Target, the YkgJ family cysteine cluster protein from Bacteria: MENVLDNYRQLLARVDGLCAGIQDALAEQITCSEGCSDCCTSITVFPVEAAALKQALADQTEEQQTAIRDHVTEHAGGERCPLLRDRRCLLYRARPIICRTHGLPILFTEGDAQRLDCCPLNLASRESLSGSSIIDLDRLNSVLVAVNSLYLRQIEAPPDFPQRLTIAQALLSGT
Starting binder, a 65-residue minibinder: DPLLVKHLKAYENGKNRFLLLEFDDGTFVVAIAPASQKGPRISYDATTFDTKKQALARIKREMAQ

Structure prediction before any mutation:
Amino acid sequence: MENVLDNYRQLLARVDGLCAGIQDALAEQITCSEGCSDCCTSITVFPVEAAALKQALADQTEEQQTAIRDHVTEHAGGERCPLLRDRRCLLYRARPIICRTHGLPILFTEGDAQRLDCCPLNLASRESLSGSSIIDLDRLNSVLVAVNSLYLRQIEAPPDFPQRLTIAQALLSGT
Amino acid sequence: DPLLVKHLKAYENGKNRFLLLEFDDGTFVVAIAPASQKGPRISYDATTFDTKKQALARIKREMAQ
């Protein structure tokens, strides 16, 4: 089980390193932390991300596992992430990729349109800003797709295995 | 790092802010937002171009407005 997540964990470590480097370069204007929940919407995740969340849940005490499952069951299907409680993520250390890059300068595709989102203080005051402070989220997602494909092969997933799961599906499967 | 933009240059006029982004594969992105846009984050409309010449032409056209 642990070996099937190795590629994903390596990707997470790389993403965390990139994000830490950007945060150091832009430090005072990036405030996304565990207590910030503005980005905590209802998302879907790749199977490999779901597996990492389920493992993180299994690493909790039985009391905590029950509390988290009950909270997720109660809040499934809403507009906010069912892992959000009291402005905190109940499985913060196992956050999916999209949750780790939020608040940083990102380039991404939304529907047919390409977008760049950034804090105005990070760019407006830095006419010679290095491009190393902007994450290409489309390229990151392509890497994640490849990592997920390797995961699915390693677990010998059937052809009809879901392509994406909700947080509730990830954590409450095997009811 | 291939996940990061290689080079960035900013331009502006009284109407818009512009960013020219360069990637390692030789493509370019022009990002445009109203100079009047406020808030904790600015959302730019972005367009990818195959060459620097095309990207600069877009910026020059929009700045001439």

No laboratory measurement stands behind anything below: the structures and the binding outcomes alike are computed predictions.

## P40M

What does P40M, a substitution in a binder loop, do to how well the binder recognises the target? Predicted recognition stays essentially the same, so the parent sequence is kept. P40 only grazes the target's C118, C119 and P120. M40 turns to the target's E34 instead, swapping one marginal contact for another. That may be why so little changes.

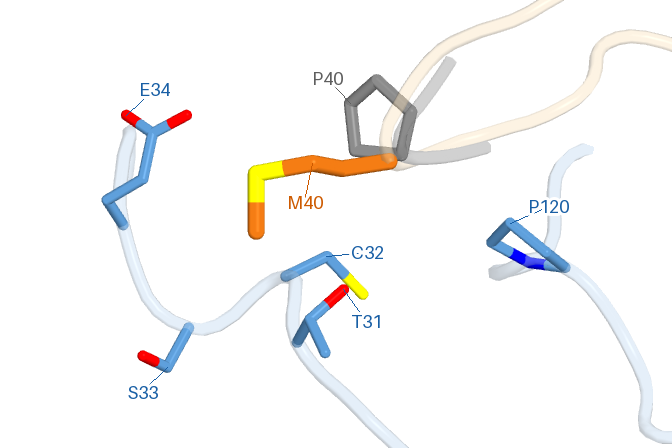
P40M, with the old side chain in gray, the new one in orange and the target's T31, C32, S33, E34 and P120 in blue. These views use one predicted model apiece and draw its polar contacts as dashes; a bond that most other predictions lack is treated as absent in the text.

## L3I with D25E

Do L3I and D25E, both in loops, make this a better binder? Yes, by prediction, and the pair becomes the new parent sequence. The contacts alone don't explain it. L3 packs on the target's R14, L18, R139 and L140, while I3 keeps only D136 and a backbone hydrogen bond with I134. D25 has a salt bridge with R139; E25, equally acidic, has no steady contact here. Elsewhere, the binder's F23 gains packing on I134. The two substitutions arrive together, so neither can claim the gain.

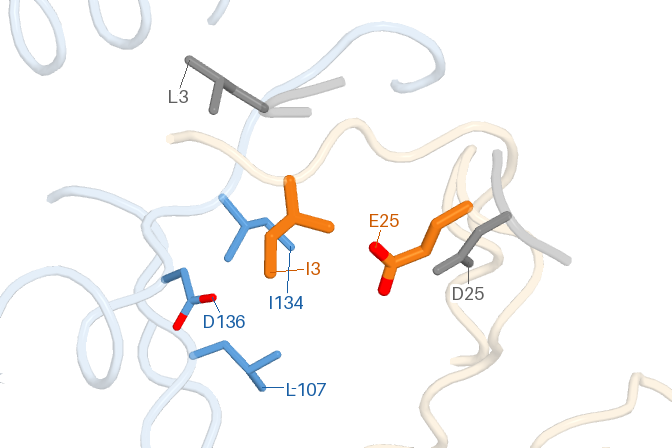
L3I and D25E, the old binder laid onto the new pose, with the target's L107, I134 and D136.

## D1Y

Is D1Y, at the very start of the binder, a neutral change as far as binding goes? No, it is predicted to be beneficial, and Y1 joins the parent sequence. D1 merely packs on the target's R139. Y1 spreads over L11, V15, L18, R139, L140 and V143, and its backbone hydrogen-bonds with D136. A large aromatic ring probably suits this mostly greasy patch better than a small charged group does. The binder's E25 also forms a salt bridge with R139.

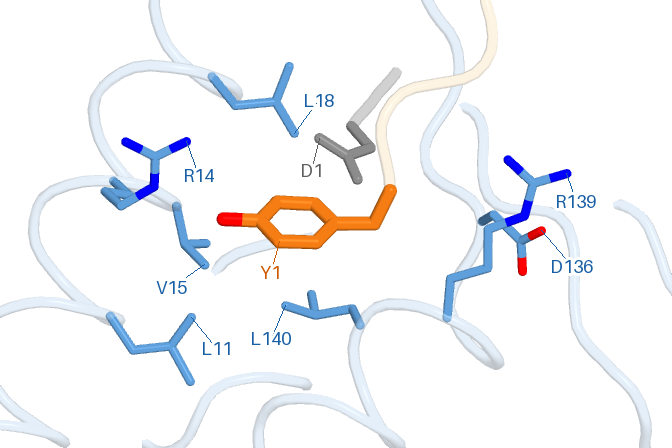
D1Y beside the target's L11, R14, V15, L18, D136, R139 and L140.

## P40Y with Y44I

Where should a variant carrying P40Y, in a loop, and Y44I, on the fourth strand, rank against the parent sequence? Far below it, by prediction, so the parent stands. Y44 packs on the target's L116 and C118, and its backbone bonds with R115 and L116; P40 has only light contacts. With both changed, the model no longer settles on a trustworthy bound arrangement. Losing the aromatic ring at 44 may be part of the reason, but the pair can't be separated here.

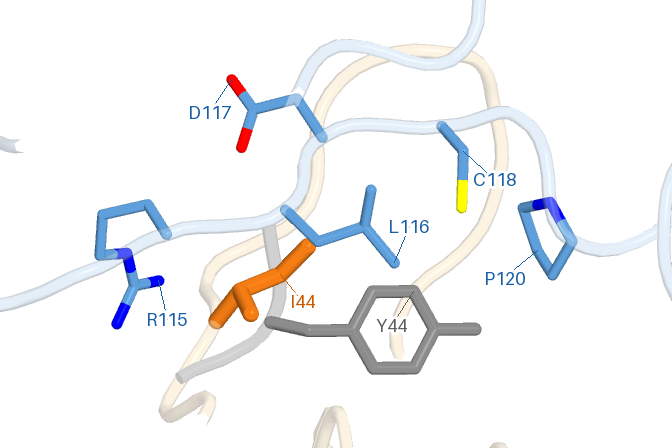
Y44I, laid onto the earlier design's pose, with the target's R115, L116, D117, C118 and P120.

## P2D with L4G

Do P2D, in the opening loop, and L4G, on the first strand, damage the interface? Yes, predicted binding suffers badly, and the parent sequence is unchanged. P2 packs on the target's L18, and L4 on G131 and S132. The variant gives no reliable pose in which to look for replacements. Aspartate puts a charge where a nonpolar residue met a leucine, and glycine has no side chain to pack, so either could plausibly hurt. Which one matters more is unknown.

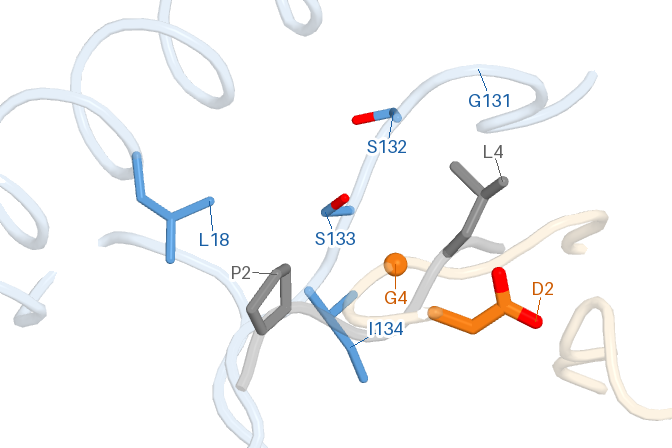
P2D and L4G, laid onto the earlier design's pose, with the target's L18, G131, S132, S133 and I134.

## L8E with A46D

Does the binder hold on more tightly with L8E, on the first strand, and A46D, on the fourth? Seemingly not: its predicted grip loosens greatly, and the parent sequence remains. L8 packs on the target's L129. A46 packs on Q114 and R115 and shares backbone hydrogen bonds with Q114. Both substitutions bring in an acid, and the model loses confidence in the complex. A charge facing L129 is a likely problem, though A46D may be as much to blame.

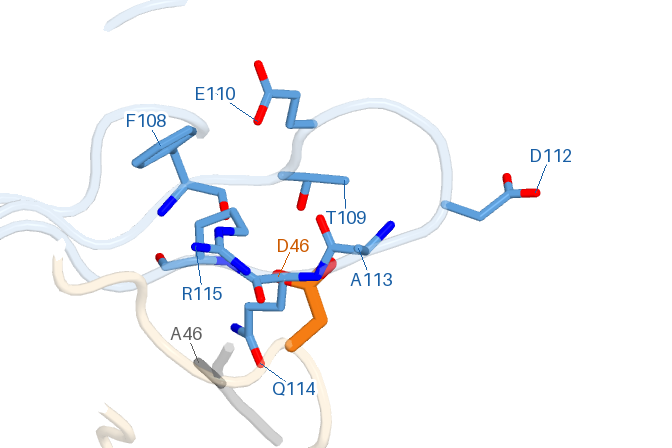
A46D, laid onto the earlier design's pose, with the target's F108, T109, E110, D112, A113, Q114 and R115.

## S43W

What does S43W, on the fourth strand, do to recognition of the target? It is predicted to suffer severely, so S43 stays in the parent sequence. The serine side chain hydrogen-bonds to the target's R115 and D117, and its backbone also bonds to R115. Tryptophan replaces a small polar group with a very large, mostly nonpolar one, which probably fits poorly beside two charged residues. No dependable bound pose emerges.

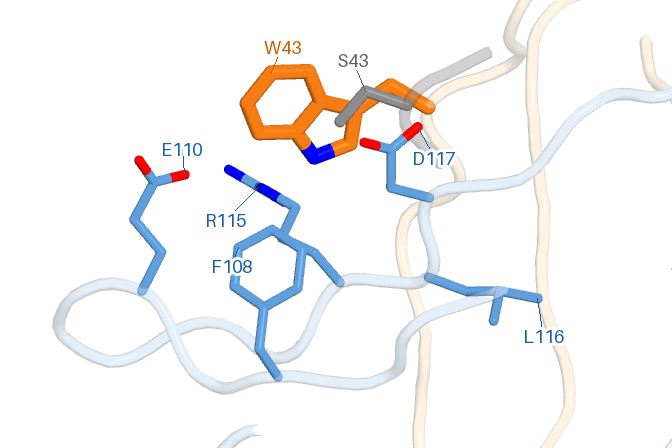
S43W near the target's F108, E110, R115, L116 and D117.

## P2I with A46G

Do P2I, in the opening loop, and A46G, on the fourth strand, make a better binder? No, a far worse one by prediction, and the parent sequence holds its place. P2 packs on the target's L18, and A46 on Q114 and R115. Isoleucine is still nonpolar, so lost greasiness is not an obvious explanation at position 2. Glycine removes the small side chain at 46. With no confident arrangement to inspect, the contacts leave the cause open.

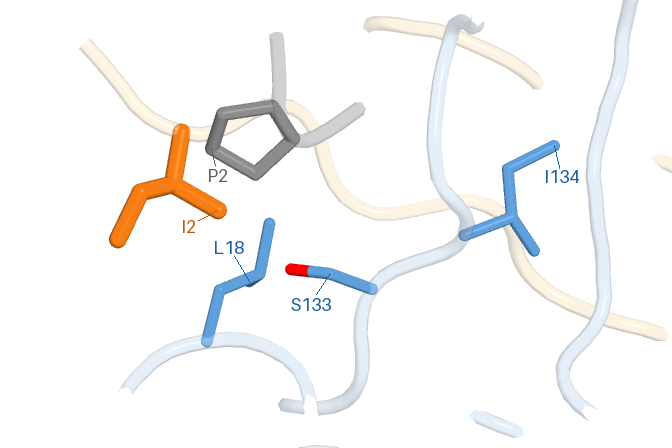
P2I, laid onto the earlier design's pose, with the target's L18, S133 and I134.

## L21I with P40W

Are L21I, on the second strand, and P40W, in a loop, neutral as far as binding goes? No, together they are predicted to be strongly detrimental, and the parent sequence carries on. This is a surprise from the contacts: L21 lightly touches the target's L116 and I134, and P40 lightly touches D38, C118, C119 and P120. Tryptophan's bulk is one possible culprit, but the model yields no convincing pose to confirm it.

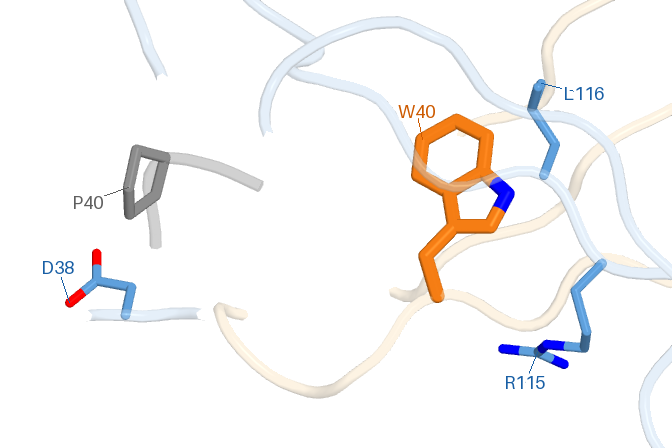
P40W, laid onto the earlier design's pose, with the target's D38, R115 and L116.

## F23Y

Where does F23Y, on the second strand, rank against the parent sequence? Below it, by prediction, so F23 is retained. F23 packs on the target's I134, whereas Y23 makes only slight contact with L107. The added hydroxyl probably weakens a nonpolar contact without finding a charged partner in return. The binder's E25 also loses its salt bridge with R139, while R41 gains a hydrogen bond to the backbone of H102.

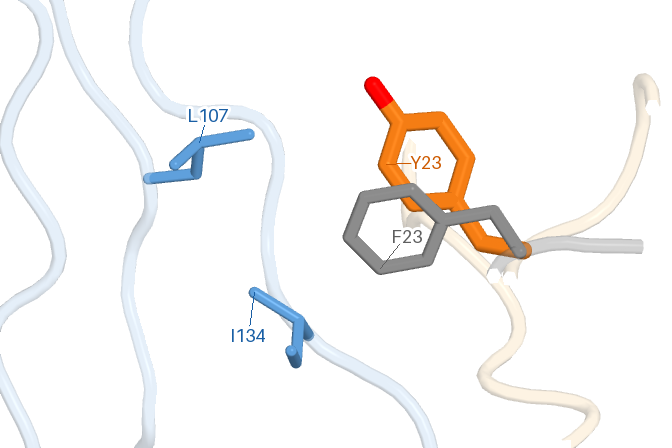
F23Y with the target's L107 and I134.

## Y44D

Does Y44D, on the fourth strand, damage the interface? Yes, predicted binding suffers severely, and Y44 stays in the parent sequence. The tyrosine packs on the target's L116 and C118, with backbone hydrogen bonds to R115 and L116. Aspartate is small and charged, so it probably cannot replace that aromatic packing. This time the substitution stands alone, so the predicted loss belongs to position 44.

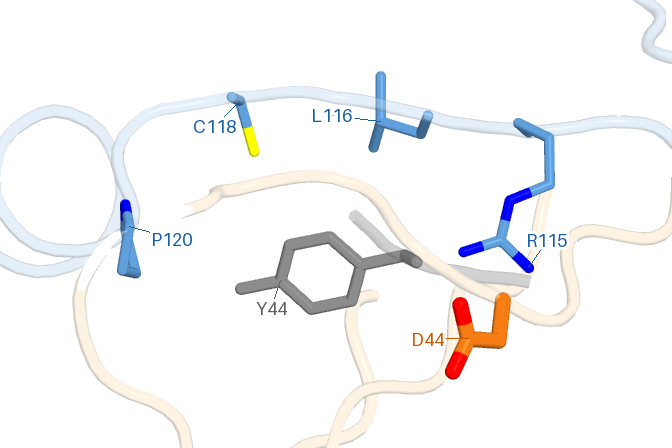
Y44D, laid onto the earlier design's pose, with the target's R115, L116, C118 and P120.

## V5R with A46S

Does the binder hold on more tightly with V5R, on the first strand, and A46S, on the fourth? Seemingly not; the predicted grip is far weaker, and the parent sequence is kept. V5 packs on the target's L129 and shares a backbone hydrogen bond with S132, while A46 serves Q114 and R115. Arginine puts a long, charged chain where a compact nonpolar one sat, a plausible cause. Still, the serine at 46 changed too, and no firm pose is available to judge between them.

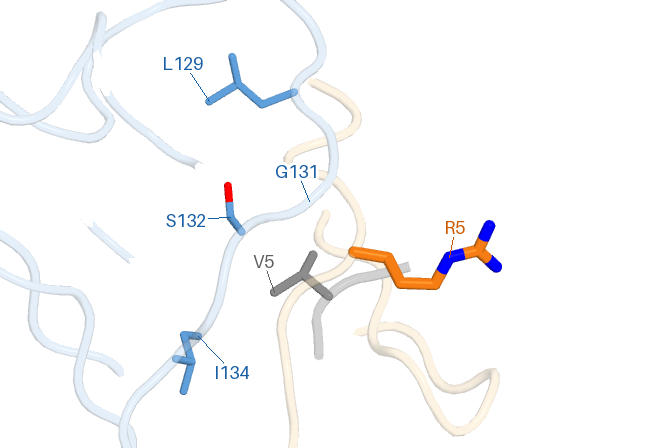
V5R with the target's L129, G131, S132 and I134.

## A46E

What does A46E, on the fourth strand, do when made alone? Predicted recognition suffers severely, and A46 remains in the parent sequence. The alanine packs on the target's Q114 and R115 and pairs with Q114 through its backbone. An acid near R115 might sound attractive, yet no confident complex results. The longer side chain may simply be too big for the space.

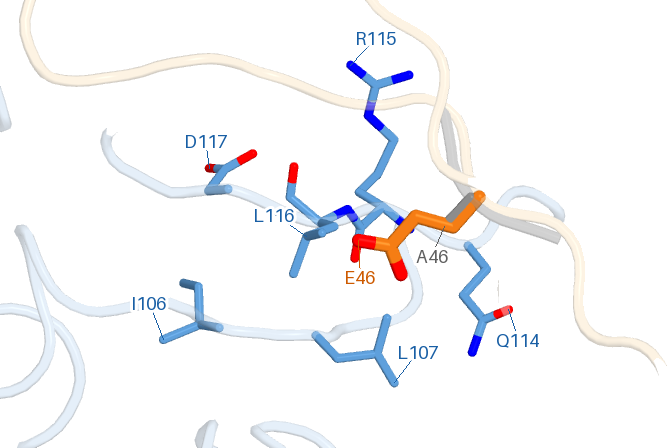
A46E, laid onto the earlier design's pose, with the target's I106, L107, Q114, R115, L116 and D117.

## I3L with F23R

Do I3L, in the opening loop, and F23R, on the second strand, make a better binder? Yes, by prediction, and both enter the parent sequence. L3 again packs on the target's R14, L18, R139 and L140, with backbone hydrogen bonding to D136. F23's packing on I134 gives way to a salt bridge between R23 and D136, a natural match of opposite charges. Meanwhile the binder's Y1 loses its contacts with L11 and L140. The gain belongs to the pair.

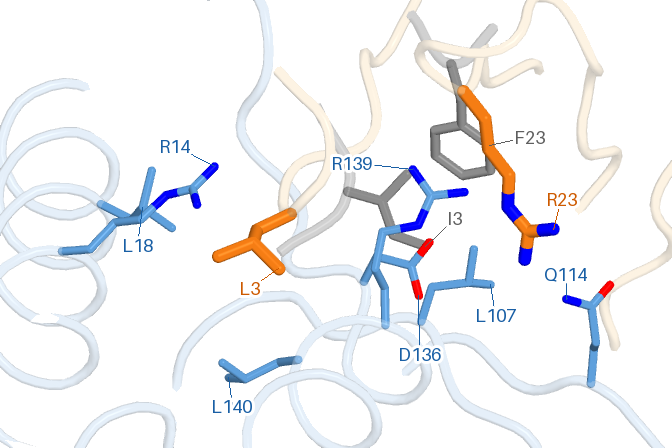
I3L and F23R, the old binder laid onto the new pose, with the target's R14, L18, L107, Q114, D136, R139 and L140.

## P2L with A31L

Are P2L, in the opening loop, and A31L, on the third strand, neutral for binding? No, they are predicted to be strongly detrimental, and the parent sequence stays. P2's backbone hydrogen bond to the target's R139 fades to a light touch from L2. A31 brushes L116; L31 brushes L107 and Q114. The whole pose shifts, and V5 loses its packing on I134. Extra bulk could be responsible, but at which position is unclear.

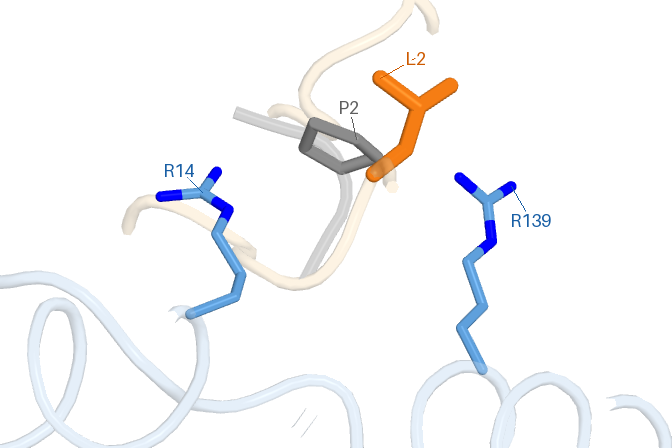
P2L with the target's R14 and R139.

## A31E

Where does A31E, on the third strand, rank on its own? Far below the parent sequence, by prediction, so A31 stays. The alanine lightly touches the target's L116. Glutamate is larger and charged, a probable mismatch beside a leucine, and the model finds no credible bound pose.

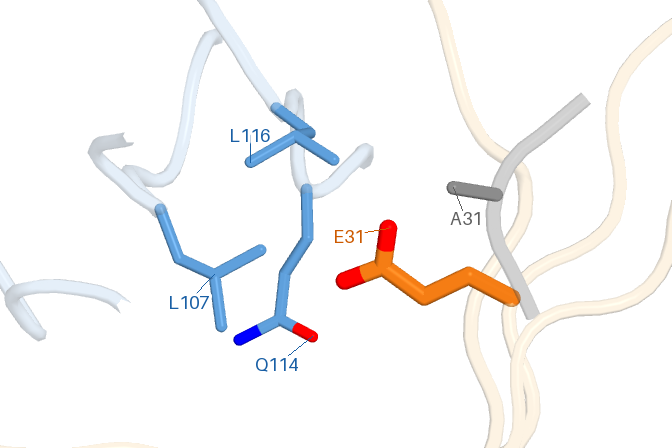
A31E with the target's L107, Q114 and L116.

## R23K

Does R23K, on the second strand, damage the interface? No, predicted binding holds about level, and the parent sequence keeps R23. The arginine's salt bridge with the target's D136 disappears, and K23 packs on L107 instead. The salt bridge between E25 and R139 goes too. Lysine keeps the positive charge, which may be enough here.

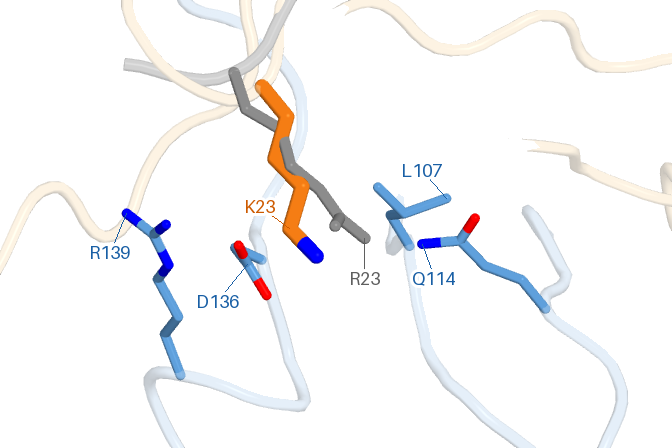
R23K with the target's L107, Q114, D136 and R139.

## L21M with E25L

Does the binder hold on more tightly with L21M, on the second strand, and E25L, in a loop? Seemingly not; its predicted grip stays similar, and the parent sequence is unchanged. M21 keeps L21's packing on the target's I134 and adds L116. L25 gives up E25's salt bridge with R139. A small gain may offset a small loss, but the pair cannot prove it.

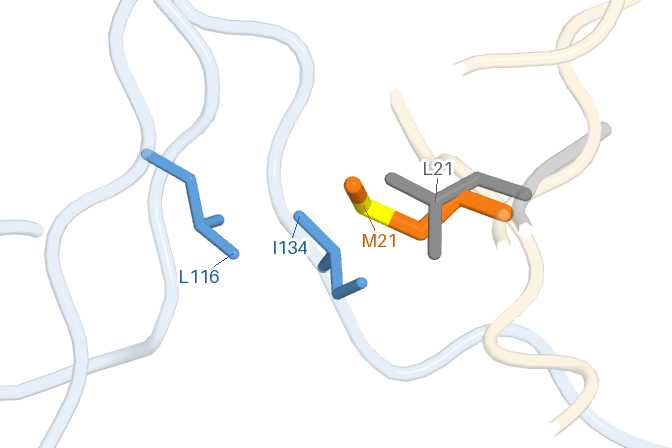
L21M with the target's L116 and I134.

## Y1D

What does Y1D, back at the binder's first residue, do to recognition? It is predicted to improve, and D1 enters the parent sequence. Y1 now barely meets the target's R14, while D1 forms a salt bridge with it. With L3 already covering L18 and L140, an acid probably has more to offer here than a ring that has lost most of its packing.

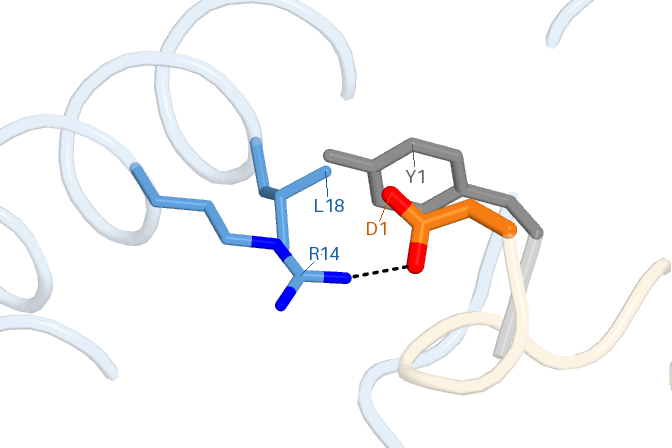
Y1D with the target's R14 and L18.

## What this target wants

This last variant is the best overall, predicted to bind far better than the start. It differs from the start only by F23R and D25E.

Final binder: DPLLVKHLKAYENGKNRFLLLERDEGTFVVAIAPASQKGPRISYDATTFDTKKQALARIKREMAQ

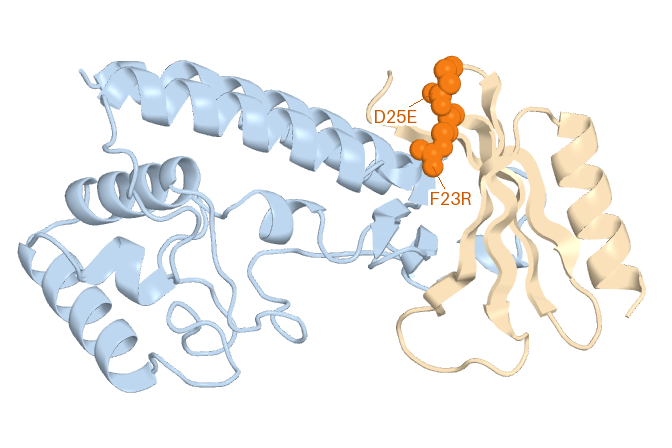
The whole final complex, with the target in pale blue, the binder in pale orange and the side chains that differ from the start as orange spheres.

The predictions favor a fourth binder strand left largely alone. Its backbone pairs with the target's Q114, L116 and C118. Y44 should stay aromatic, since aspartate alone ruins the predicted complex. S43 should stay small and polar beside R115 and D117, and A46 should stay small: glutamate fails alone, while aspartate, glycine and serine fail only in pairs. On the third strand, A31 tolerates no glutamate, and leucine there is suspect but untested alone.

At the binder's opening, L3 suits the greasy patch around L18 and L140. The best first residue depends on its neighbor: tyrosine helps beside I3, aspartate beside L3, where it meets R14. P2, L4, V5 and L8 are best kept nonpolar, though every test of them came in a pair.

Position 23 favors a positive charge near D136, with arginine and lysine about equal and tyrosine worse than phenylalanine. An acid at 25 can meet R139, but looks dispensable. Position 40 accepts methionine; its tyrosine and tryptophan variants fail alongside other changes, so bulky rings there are a risk rather than a proven fault.